# Side-chain swaps in a nanobody against a bacterial CSD domain-containing protein

The target was a bacterial CSD domain-containing protein: MKGKIKRLIRERGFGFITAEDDKEVFFHRSALAEEDFDALEEGTSVEFNLEEGPKGSRAVSVRVDS

The starting nanobody, numbered sequentially like the target, was: QVQLQESGGGLVQAGGSLRLSCAASGRTFSRYDMGWFRQAPGKEREFVATVDPGGTTTVYADFVKGRFTLSRDNAKNMVYLQMNSLKPEDTAVYYCGAINVSPDDPDDPPGIYWGQGTQVTVSS

Here is the predicted structure of the unmutated complex.
């Protein structure tokens, strides 16, 4: 699944991605595959997997789409 | 588990004010970042604001433009969203969210617990 980083809450280590269907999806820094969270920028294109759970959806295996 | 109950929604005229409240119960409220989100008719849910556990770091969506103020009262397990200068485009269901940012507990992974939502309607 593809999207763009919409918001980074840098001091708290999480953010939101606008997915291709315009839904906002939560991600935590621990979901990054190989990227450094502190080096991410808002507007960066990313690829990720959607994980469904009791809390709803979140992004996992987040990586920059080069 | 965290249980969240929003209140304070209603009908208000443009230019008016509302104060939303979110009462949290269950797991320790003070460990979570707290936030507000909204979903307008025909749109996807969007971020409005978050505040860290200490109440010192608050982030707002760009559309807020200083009109909303997010605060938390850890002694009462309450979160508040003061909404001023309301516009018809602010009409939405507003959701409280408890955000776990700690990966340390395998039984409570990073993610958001959601409230039920409270309707805000701003008439022109």
């Amino acid at each position: 699944m593809k999207g763009k980083i919409k918001r980074l809450i840098r001091e708290r280590g999480f953010g939101f991605i606008t997915a291709e269907d315009d839904k906002e999806v939560f991600f935590h820094r621990s979901a990054l595959a190989e990227e450094d969270f502190d080096a991410l920028e808002e507007g960066t294109s990313v690829e990720f997997n959607l994980e469904e759970g009791p809390k709803g959806s979140r992004a996992v295996s987040v990586r920059v789409d080069s | 588990q965290v249980q969240l109950q929003e209140s304070g929604g209603g009908l208000v005229q443009a230019g008016g004010s509302l104060r939303l409240s979110c009462a949290a119960s269950g797991r320790t409220f003070s460990r979570y970042d707290m936030g507000w989100f909204r979903q307008a008719p025909g749109k996807e849910r969007e971020f409005v604001a978050t505040v860290d556990p200490g109440g010192t770091t608050t982030v707002y969506a760009d559309f807020v433009k200083g009109r909303f103020t997010l605060s938390r009262d850890n002694a009462k397990n309450m979160v508040y969203l003061q909404m001023n200068s309301l516009k018809p485009e602010d009409t939405a269901v507003y959701y409280c969210g408890a955000i776990n940012v700690s990966p340390d507990d395998p039984d409570d992974p990073p993610g958001i617990y959601w409230g039920q939502g409270t309707q805000v309607t701003v008439s022109s």

Every structure and outcome here came from a computer prediction, and none was measured at the bench.

## 1. Aspartate 33 to glutamate, aspartate 108 to methionine

The first mutant changed two of the binder's acidic residues. Asp33 in CDR1 formed a salt bridge with target Arg12 and lay against Phe14, while Asp108 in CDR3 paired with target Lys55.

These swaps seemed to hurt predicted binding badly, so the starting design remained the reference. No reliable binding arrangement emerged. Lengthening one acid and removing the other may have disrupted both salt bridges, but their effects could not be separated.

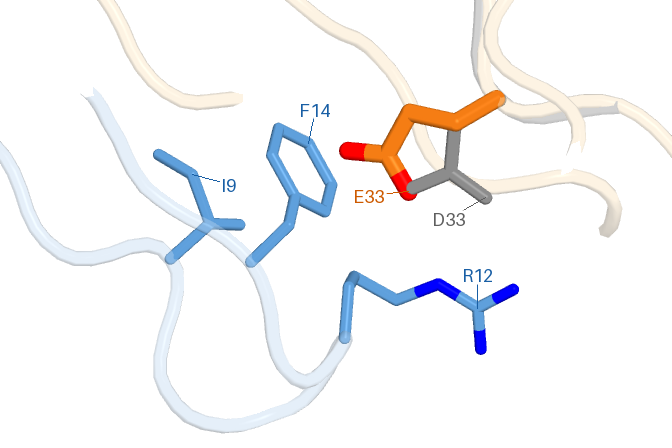
Aspartate 33 to glutamate, overlaid on the reference pose, with the old side chain gray, the new one orange, and target Ile9, Arg12 and Phe14 blue. Only one of the repeated predictions is pictured each time, with dashes for its possible hydrogen bonds; the discussion ignores those that don't recur across predictions.

## 2. Glycine 111 to proline, isoleucine 112 to glutamate

In CDR3, Gly111 grazed target Phe26 and Lys55, and Ile112 rested on target Phe16 and Phe26.

With these swaps, the target was predicted to find the nanobody a far looser partner. The mutant could not be placed with confidence and was dropped. Proline restricts the backbone, and a carboxylate is costly to bury against aromatic rings, so either swap could have been responsible.

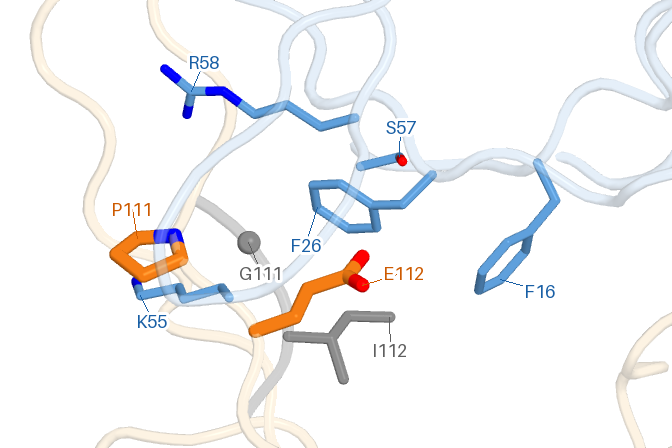
Glycine 111 to proline and isoleucine 112 to glutamate, overlaid on the reference pose near target Phe16, Phe26 and Lys55.

## 3. Aspartate 52 to glutamate

The binder's Asp52, in CDR2, sat against target Arg12.

When glutamate was introduced, modelled binding was essentially unchanged, and the reference stayed. Glu52 still met Arg12. Binder Pro53 lost its contact with that arginine, while Pro109 gained one with target Arg58. The site apparently had room for an extra methylene on the acid.

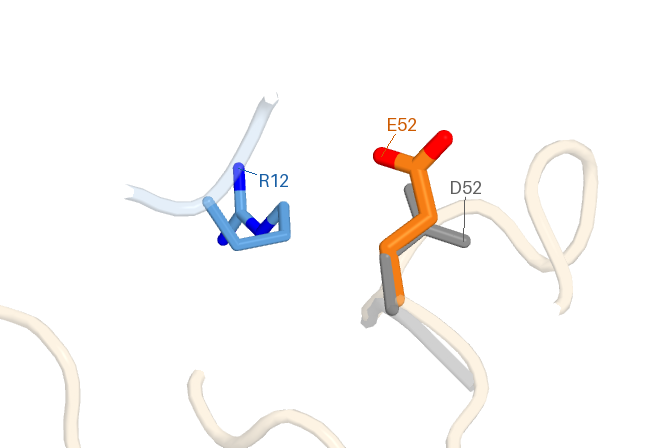
Aspartate 52 to glutamate beside target Arg12.

## 4. Tyrosine 113 to histidine

Tyr113, at the end of CDR3, leaned on target Lys55.

The histidine swap seemed to make little difference to predicted binding and was not kept. His113 also lay against Lys55, suggesting that a smaller ring could do the same job. In the framework, Phe47 picked up target Ile9 but lost Phe16 and a backbone hydrogen bond to Glu24.

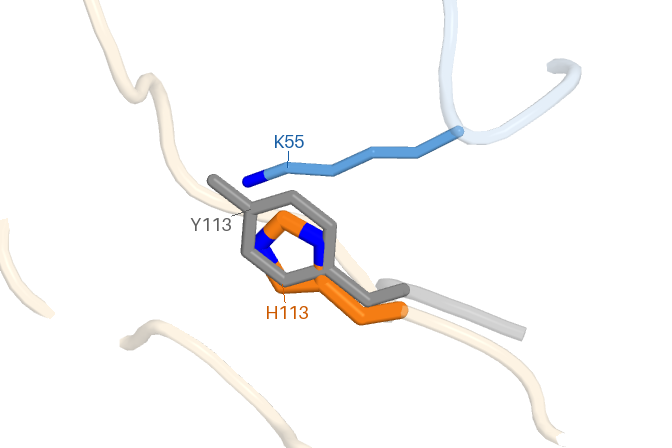
Tyrosine 113 to histidine beside target Lys55.

## 5. Threonine 57 to leucine

Thr57 in CDR2 made a hydrogen bond to target Glu11.

With leucine engineered in, the target was expected to find the nanobody a tighter partner, and this mutant became the reference. Leu57 gave up the hydrogen bond and packed against both Glu11 and Arg12. Charged side chains have hydrocarbon stems, and covering those was probably worth more than a hydrogen bond that water could replace.

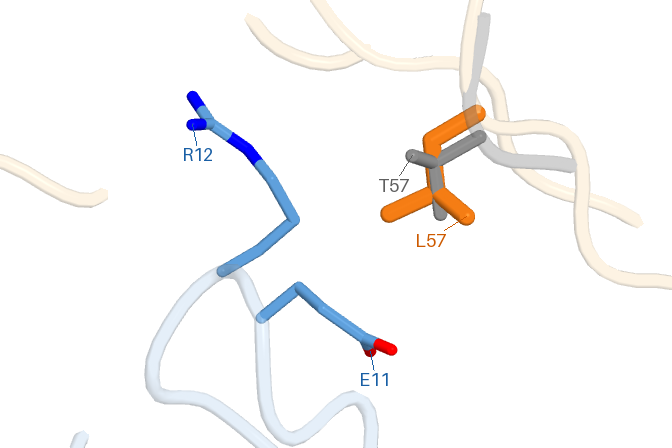
Threonine 57 to leucine with target Glu11 and Arg12.

## 6. Valine 59 to leucine, isoleucine 112 to arginine

Val59 in CDR2 contacted target Ile9, and Ile112 in CDR3 covered target Phe16 and Phe26.

When both swaps entered the reference, computed binding was greatly weakened, and they were discarded. Leu59 hardly reached Ile9. Arg112 kept both aromatic contacts and formed a salt bridge with target Glu24, while binder Phe47 lost its backbone hydrogen bond to that glutamate. The new bridge may not have repaid the poorer packing at 59 or the cost of a charge on a hydrophobic patch.

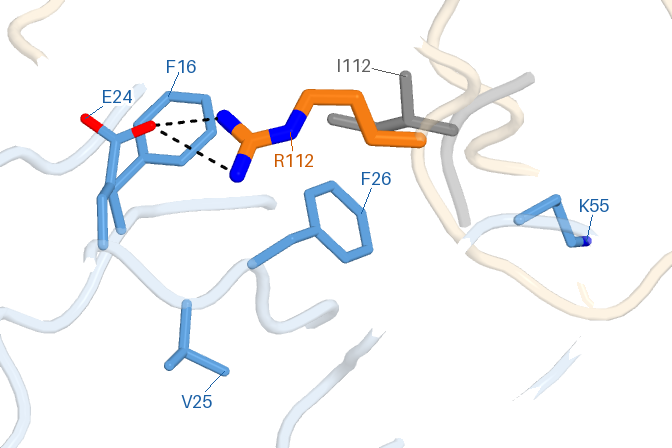
Isoleucine 112 to arginine near target Phe16, Glu24 and Phe26.

## 7. Proline 103 to leucine, tyrosine 113 to tryptophan

Both positions were in CDR3, where Pro103 touched target His28 and Tyr113 touched target Lys55.

The pair seemed to help predicted binding and was carried forward. Leu103 spanned target His28 and Ser30, Trp113 covered target Pro54 as well as Lys55, and binder Val101 gained packing against His28. Both larger side chains plausibly buried more surface, although neither was added alone.

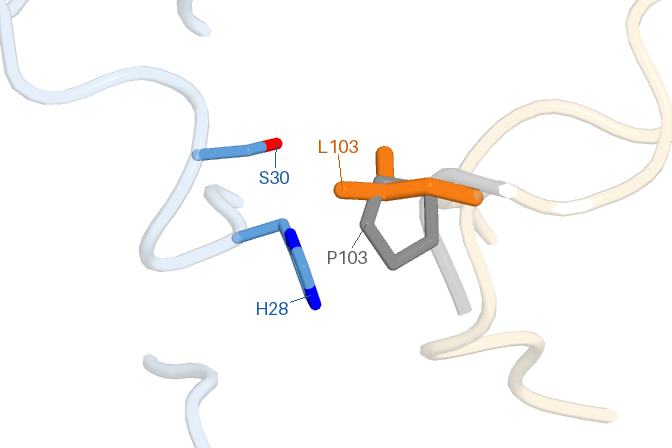
Proline 103 to leucine with target His28 and Ser30.

## 8. Isoleucine 112 to methionine

This mutant changed only Ile112, the CDR3 residue lying on target Phe16 and Phe26.

With methionine there, the nanobody was predicted to be a much looser partner, so the reference stood. Met112 still touched both rings. Framework Glu44 exchanged its contacts with target Asp22 and Lys23, including a salt bridge to the latter, for a bridge to Lys6. That hinted at a shift in how the binder sat, but the local contacts did not explain so large a loss.

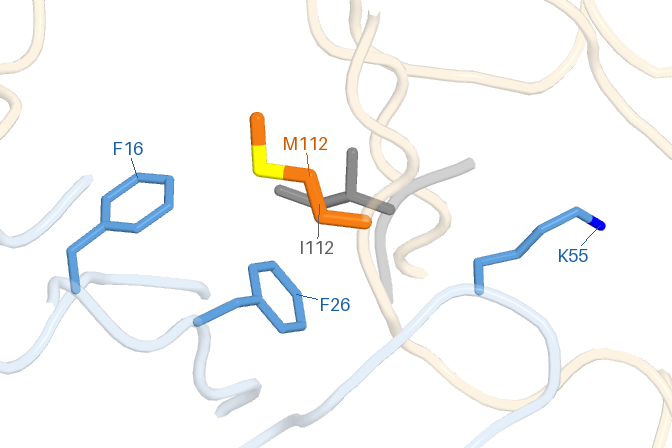
Isoleucine 112 to methionine with target Phe16, Phe26 and Lys55.

## 9. Proline 53 to lysine

Pro53 in CDR2 rested against target Arg12.

When lysine took its place, predicted binding stayed about level, and the swap was not adopted. Lys53 put a positive charge near Arg12, and packing was lost between binder Asp33 and target Phe14 and between binder Val101 and target His28. Solvent exposure or the binder's nearby acids may have softened the repulsion.

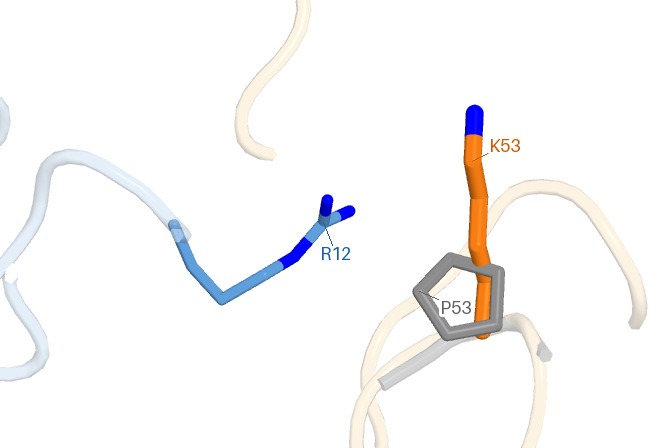
Proline 53 to lysine beside target Arg12.

## 10. Aspartate 108 to asparagine

Asp108 in CDR3 held a salt bridge with target Lys55.

Swapping in the amide seemed to hurt modelled binding, and the reference was unchanged. Asn108 made a hydrogen bond to Lys55 instead, while binder Phe47 lost its contact with target Phe16 and its backbone hydrogen bond to Glu24. In this background, the lost charge pairing, the framework changes or both may have mattered.

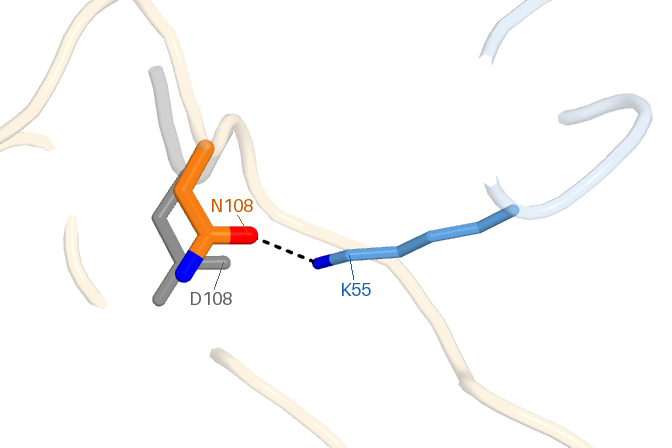
Aspartate 108 to asparagine beside target Lys55.

## 11. Leucine 103 to threonine, isoleucine 112 to methionine

Within CDR3, Leu103 covered target His28 and Ser30, and Ile112 covered target Phe16 and Phe26.

The target was predicted to find this mutant a far looser partner, and it was set aside. Thr103 only brushed His28 and Ser30, whereas Met112 kept both phenylalanines. Binder Asp33 also lost target Phe14. The shorter threonine probably gave up useful packing, but methionine alone had already caused a large drop in this reference.

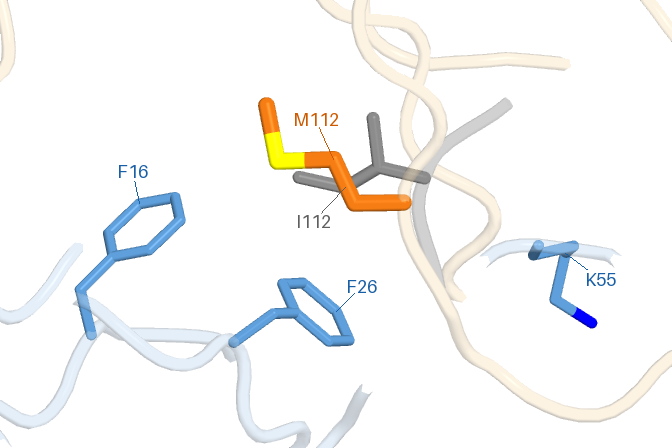
Isoleucine 112 to methionine near target Phe16, Phe26 and Lys55.

## 12. Aspartate 108 to asparagine, isoleucine 112 to methionine

This mutant combined two CDR3 swaps, replacing Asp108, which paired with target Lys55, and Ile112, which lay on target Phe16 and Phe26.

When they were introduced together, predicted binding improved, and the mutant became the reference. Asn108 scarcely touched Lys55. Met112 kept both rings and added backbone hydrogen bonding with target Ser57, including a main-chain to main-chain bond. In the framework, Glu44 moved from target Lys23 to Lys6 and Thr18, and Arg45 met target Glu24.

Each swap had hurt alone, so the gain belonged to the combination. Perhaps releasing the Lys55 salt bridge let the methionine-bearing loop settle against Ser57.

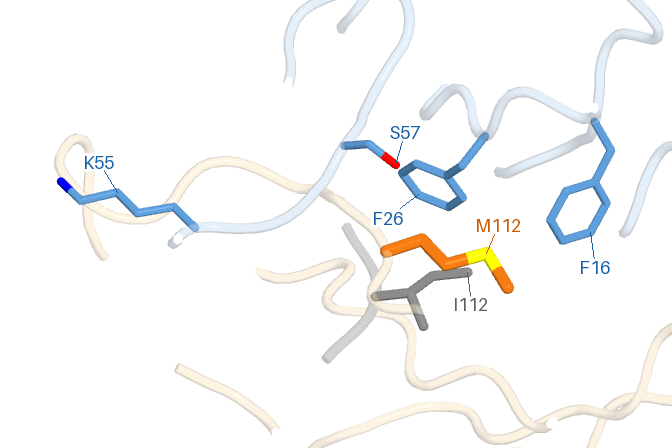
Isoleucine 112 to methionine with target Phe16, Phe26, Lys55 and Ser57.

## 13. Asparagine 100 to isoleucine

Asn100 in CDR3 made only glancing contact with target Phe26.

The swap seemed to hurt computed binding and was not retained. Ile100 engaged Phe26 no more closely, and binder Trp113 lost its hydrogen bond to the backbone of target Pro54. The effect was probably indirect, with asparagine helping to shape the loop.

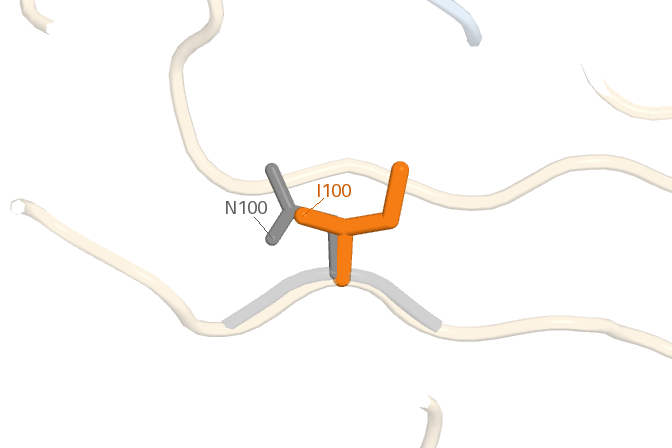
Asparagine 100 to isoleucine, with no target residue near enough to draw.

## 14. Aspartate 33 to asparagine, methionine 112 to tyrosine

Asp33 in CDR1 bridged to target Arg12 and touched Phe14. Met112 in CDR3 lay on target Phe16 and Phe26 and hydrogen-bonded to Ser57 through the backbone.

With both replaced, the nanobody was expected to be a much looser partner, and the reference held. There was no trustworthy pose to inspect. Neutralizing position 33 would remove its salt bridge, and a rigid tyrosine might crowd the phenylalanines, but neither effect was isolated.

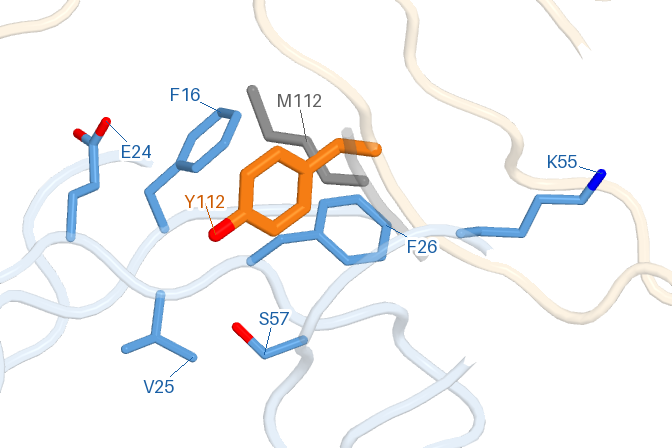
Methionine 112 to tyrosine near target Phe16, Phe26 and Ser57.

## 15. Aspartate 52 to serine, proline 110 to isoleucine

Asp52 in CDR2 touched target Arg12. Pro110 in CDR3 sat against target Phe26 and His28, with a backbone hydrogen bond to Arg58.

When these swaps were made, modelled binding weakened, and neither was kept. Both new residues preserved the old contacts. However, binder Leu103 came away from target His28 and Ser30, even as Asp104 gained a salt bridge with target Arg58. Losing proline's rigidity may have rearranged CDR3, and removing an acid near Arg12 may also have contributed.

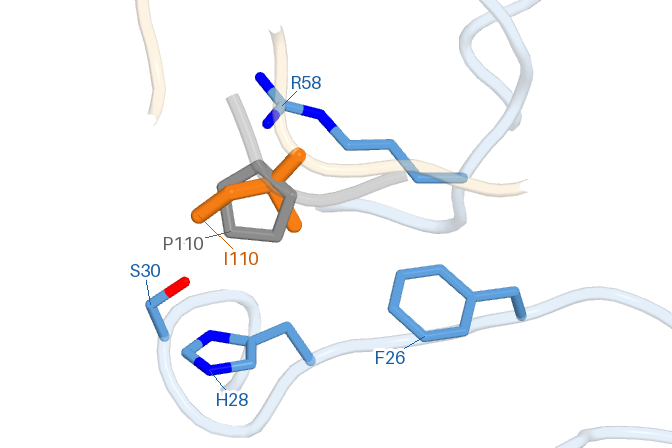
Proline 110 to isoleucine with target Phe26, His28, Ser30 and Arg58.

## 16. Aspartate 52 to serine, glycine 111 to leucine

Binder Asp52 lay against target Arg12, while Gly111 in CDR3 skimmed target Phe26, Ser57 and Arg58.

This pair seemed to hurt predicted binding severely and was dropped. Ser52 kept Arg12, and Leu111 packed against target Lys55, Ser57 and Arg58. Yet hydrogen bonds from binder Pro110, Met112 and Trp113 to target Arg58, Ser57 and Pro54, respectively, were lost. Leucine may have wedged the neighboring backbone away from the target, though serine's share was unknown.

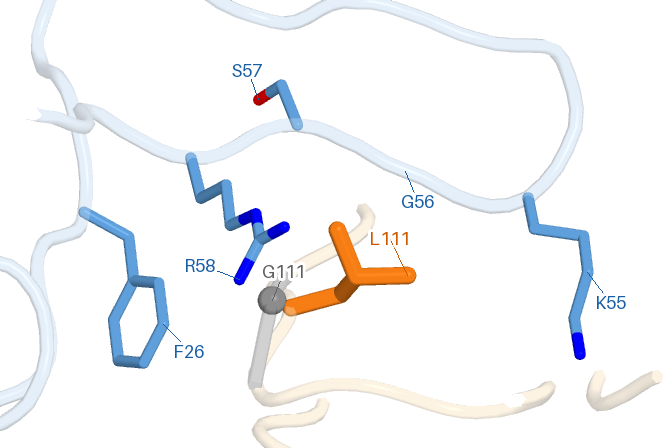
Glycine 111 to leucine near target Lys55, Ser57 and Arg58.

## 17. Proline 53 to serine, tryptophan 113 to tyrosine

In this reference, Pro53 in CDR2 only grazed target Arg12. Trp113 in CDR3 covered target Lys55 and Gly56 and hydrogen-bonded to the Pro54 backbone.

With these swaps, the target was predicted to find the nanobody a looser partner, so the reference remained. Ser53 stayed marginal. Tyr113 kept the packing but bonded to the Lys55 backbone instead, and binder Asp33 lost target Phe14. Tryptophan's broader ring may have suited this target loop better, or serine may have loosened CDR2.

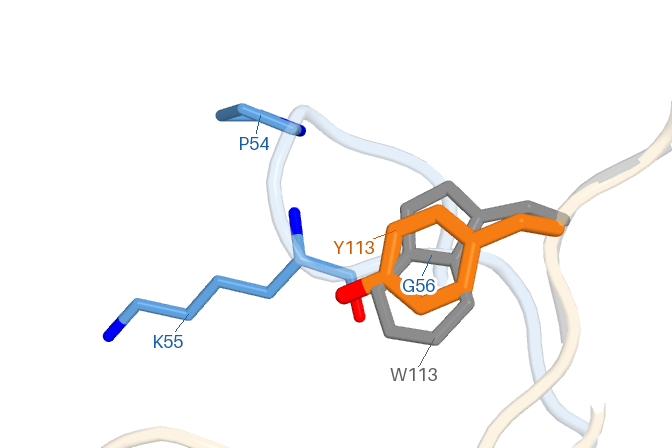
Tryptophan 113 to tyrosine with target Pro54, Lys55 and Gly56.

## 18. Aspartate 52 to tryptophan

This swap replaced only Asp52, the CDR2 residue alongside target Arg12.

When tryptophan was introduced, computed binding fell sharply, and the mutant was discarded. Trp52 still contacted Arg12, but binder Leu57 no longer did. Binder Arg45 also lost target Glu24, and Asp107 lost a backbone hydrogen bond to target Lys55. The bulky indole probably displaced Leu57 from the arginine while also removing a complementary charge.

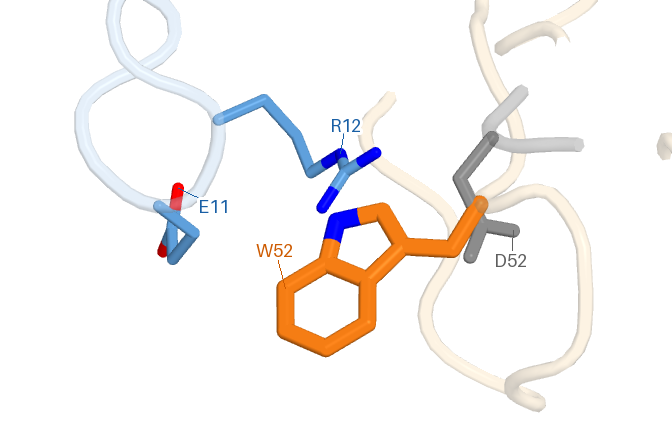
Aspartate 52 to tryptophan with target Glu11 and Arg12.

## The best design

Mutant 12 was the best overall, with a confidently modelled interface and far better predicted binding than the start. It carried threonine 57 to leucine, proline 103 to leucine, aspartate 108 to asparagine, isoleucine 112 to methionine and tyrosine 113 to tryptophan.

Its sequence was: QVQLQESGGGLVQAGGSLRLSCAASGRTFSRYDMGWFRQAPGKEREFVATVDPGGTLTVYADFVKGRFTLSRDNAKNMVYLQMNSLKPEDTAVYYCGAINVSLDDPDNPPGMWWGQGTQVTVSS

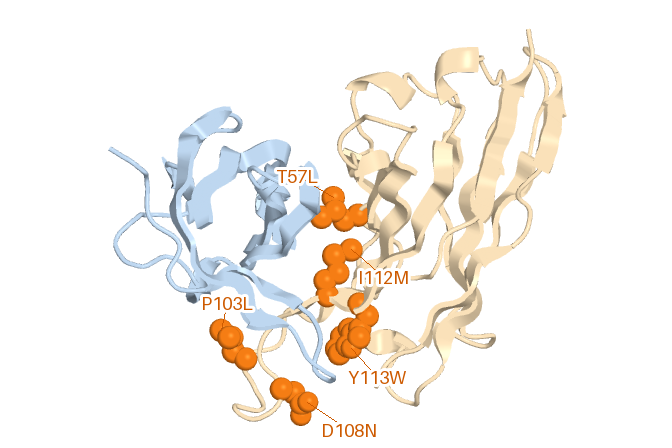
The final complex, with the target pale blue, the binder pale orange and side chains that differ from the start as orange spheres.

## What this target wanted from a binder

The predictions favored hydrophobic cover over the target's Phe14, Phe16, Phe26 and His28. The binder supplied it with framework Phe37 and Phe47 and with Ile99, Val101, Pro110 and Met112 in CDR3. Leu103 and Trp113, added together, extended that cover to target Ser30 and the loop from Pro54 to Gly56. Methionine at 112 was favored only alongside asparagine at 108, so those two were best treated as a unit.

Around target Arg12, the favored arrangement was a salt bridge from binder Asp33, an acid of modest size at 52, and leucine at 57 against the Glu11 and Arg12 pair. Along target Pro54 to Arg58, the predictions favored intact backbone hydrogen bonds, probably supported by binder Asn100, Pro110 and Gly111.

They disfavored tryptophan at 52 and isoleucine at 100. Mutants that replaced Asp33 or Gly111, or put a charge or tyrosine at 112, also fared very poorly, although each carried a second swap that could have shared the blame.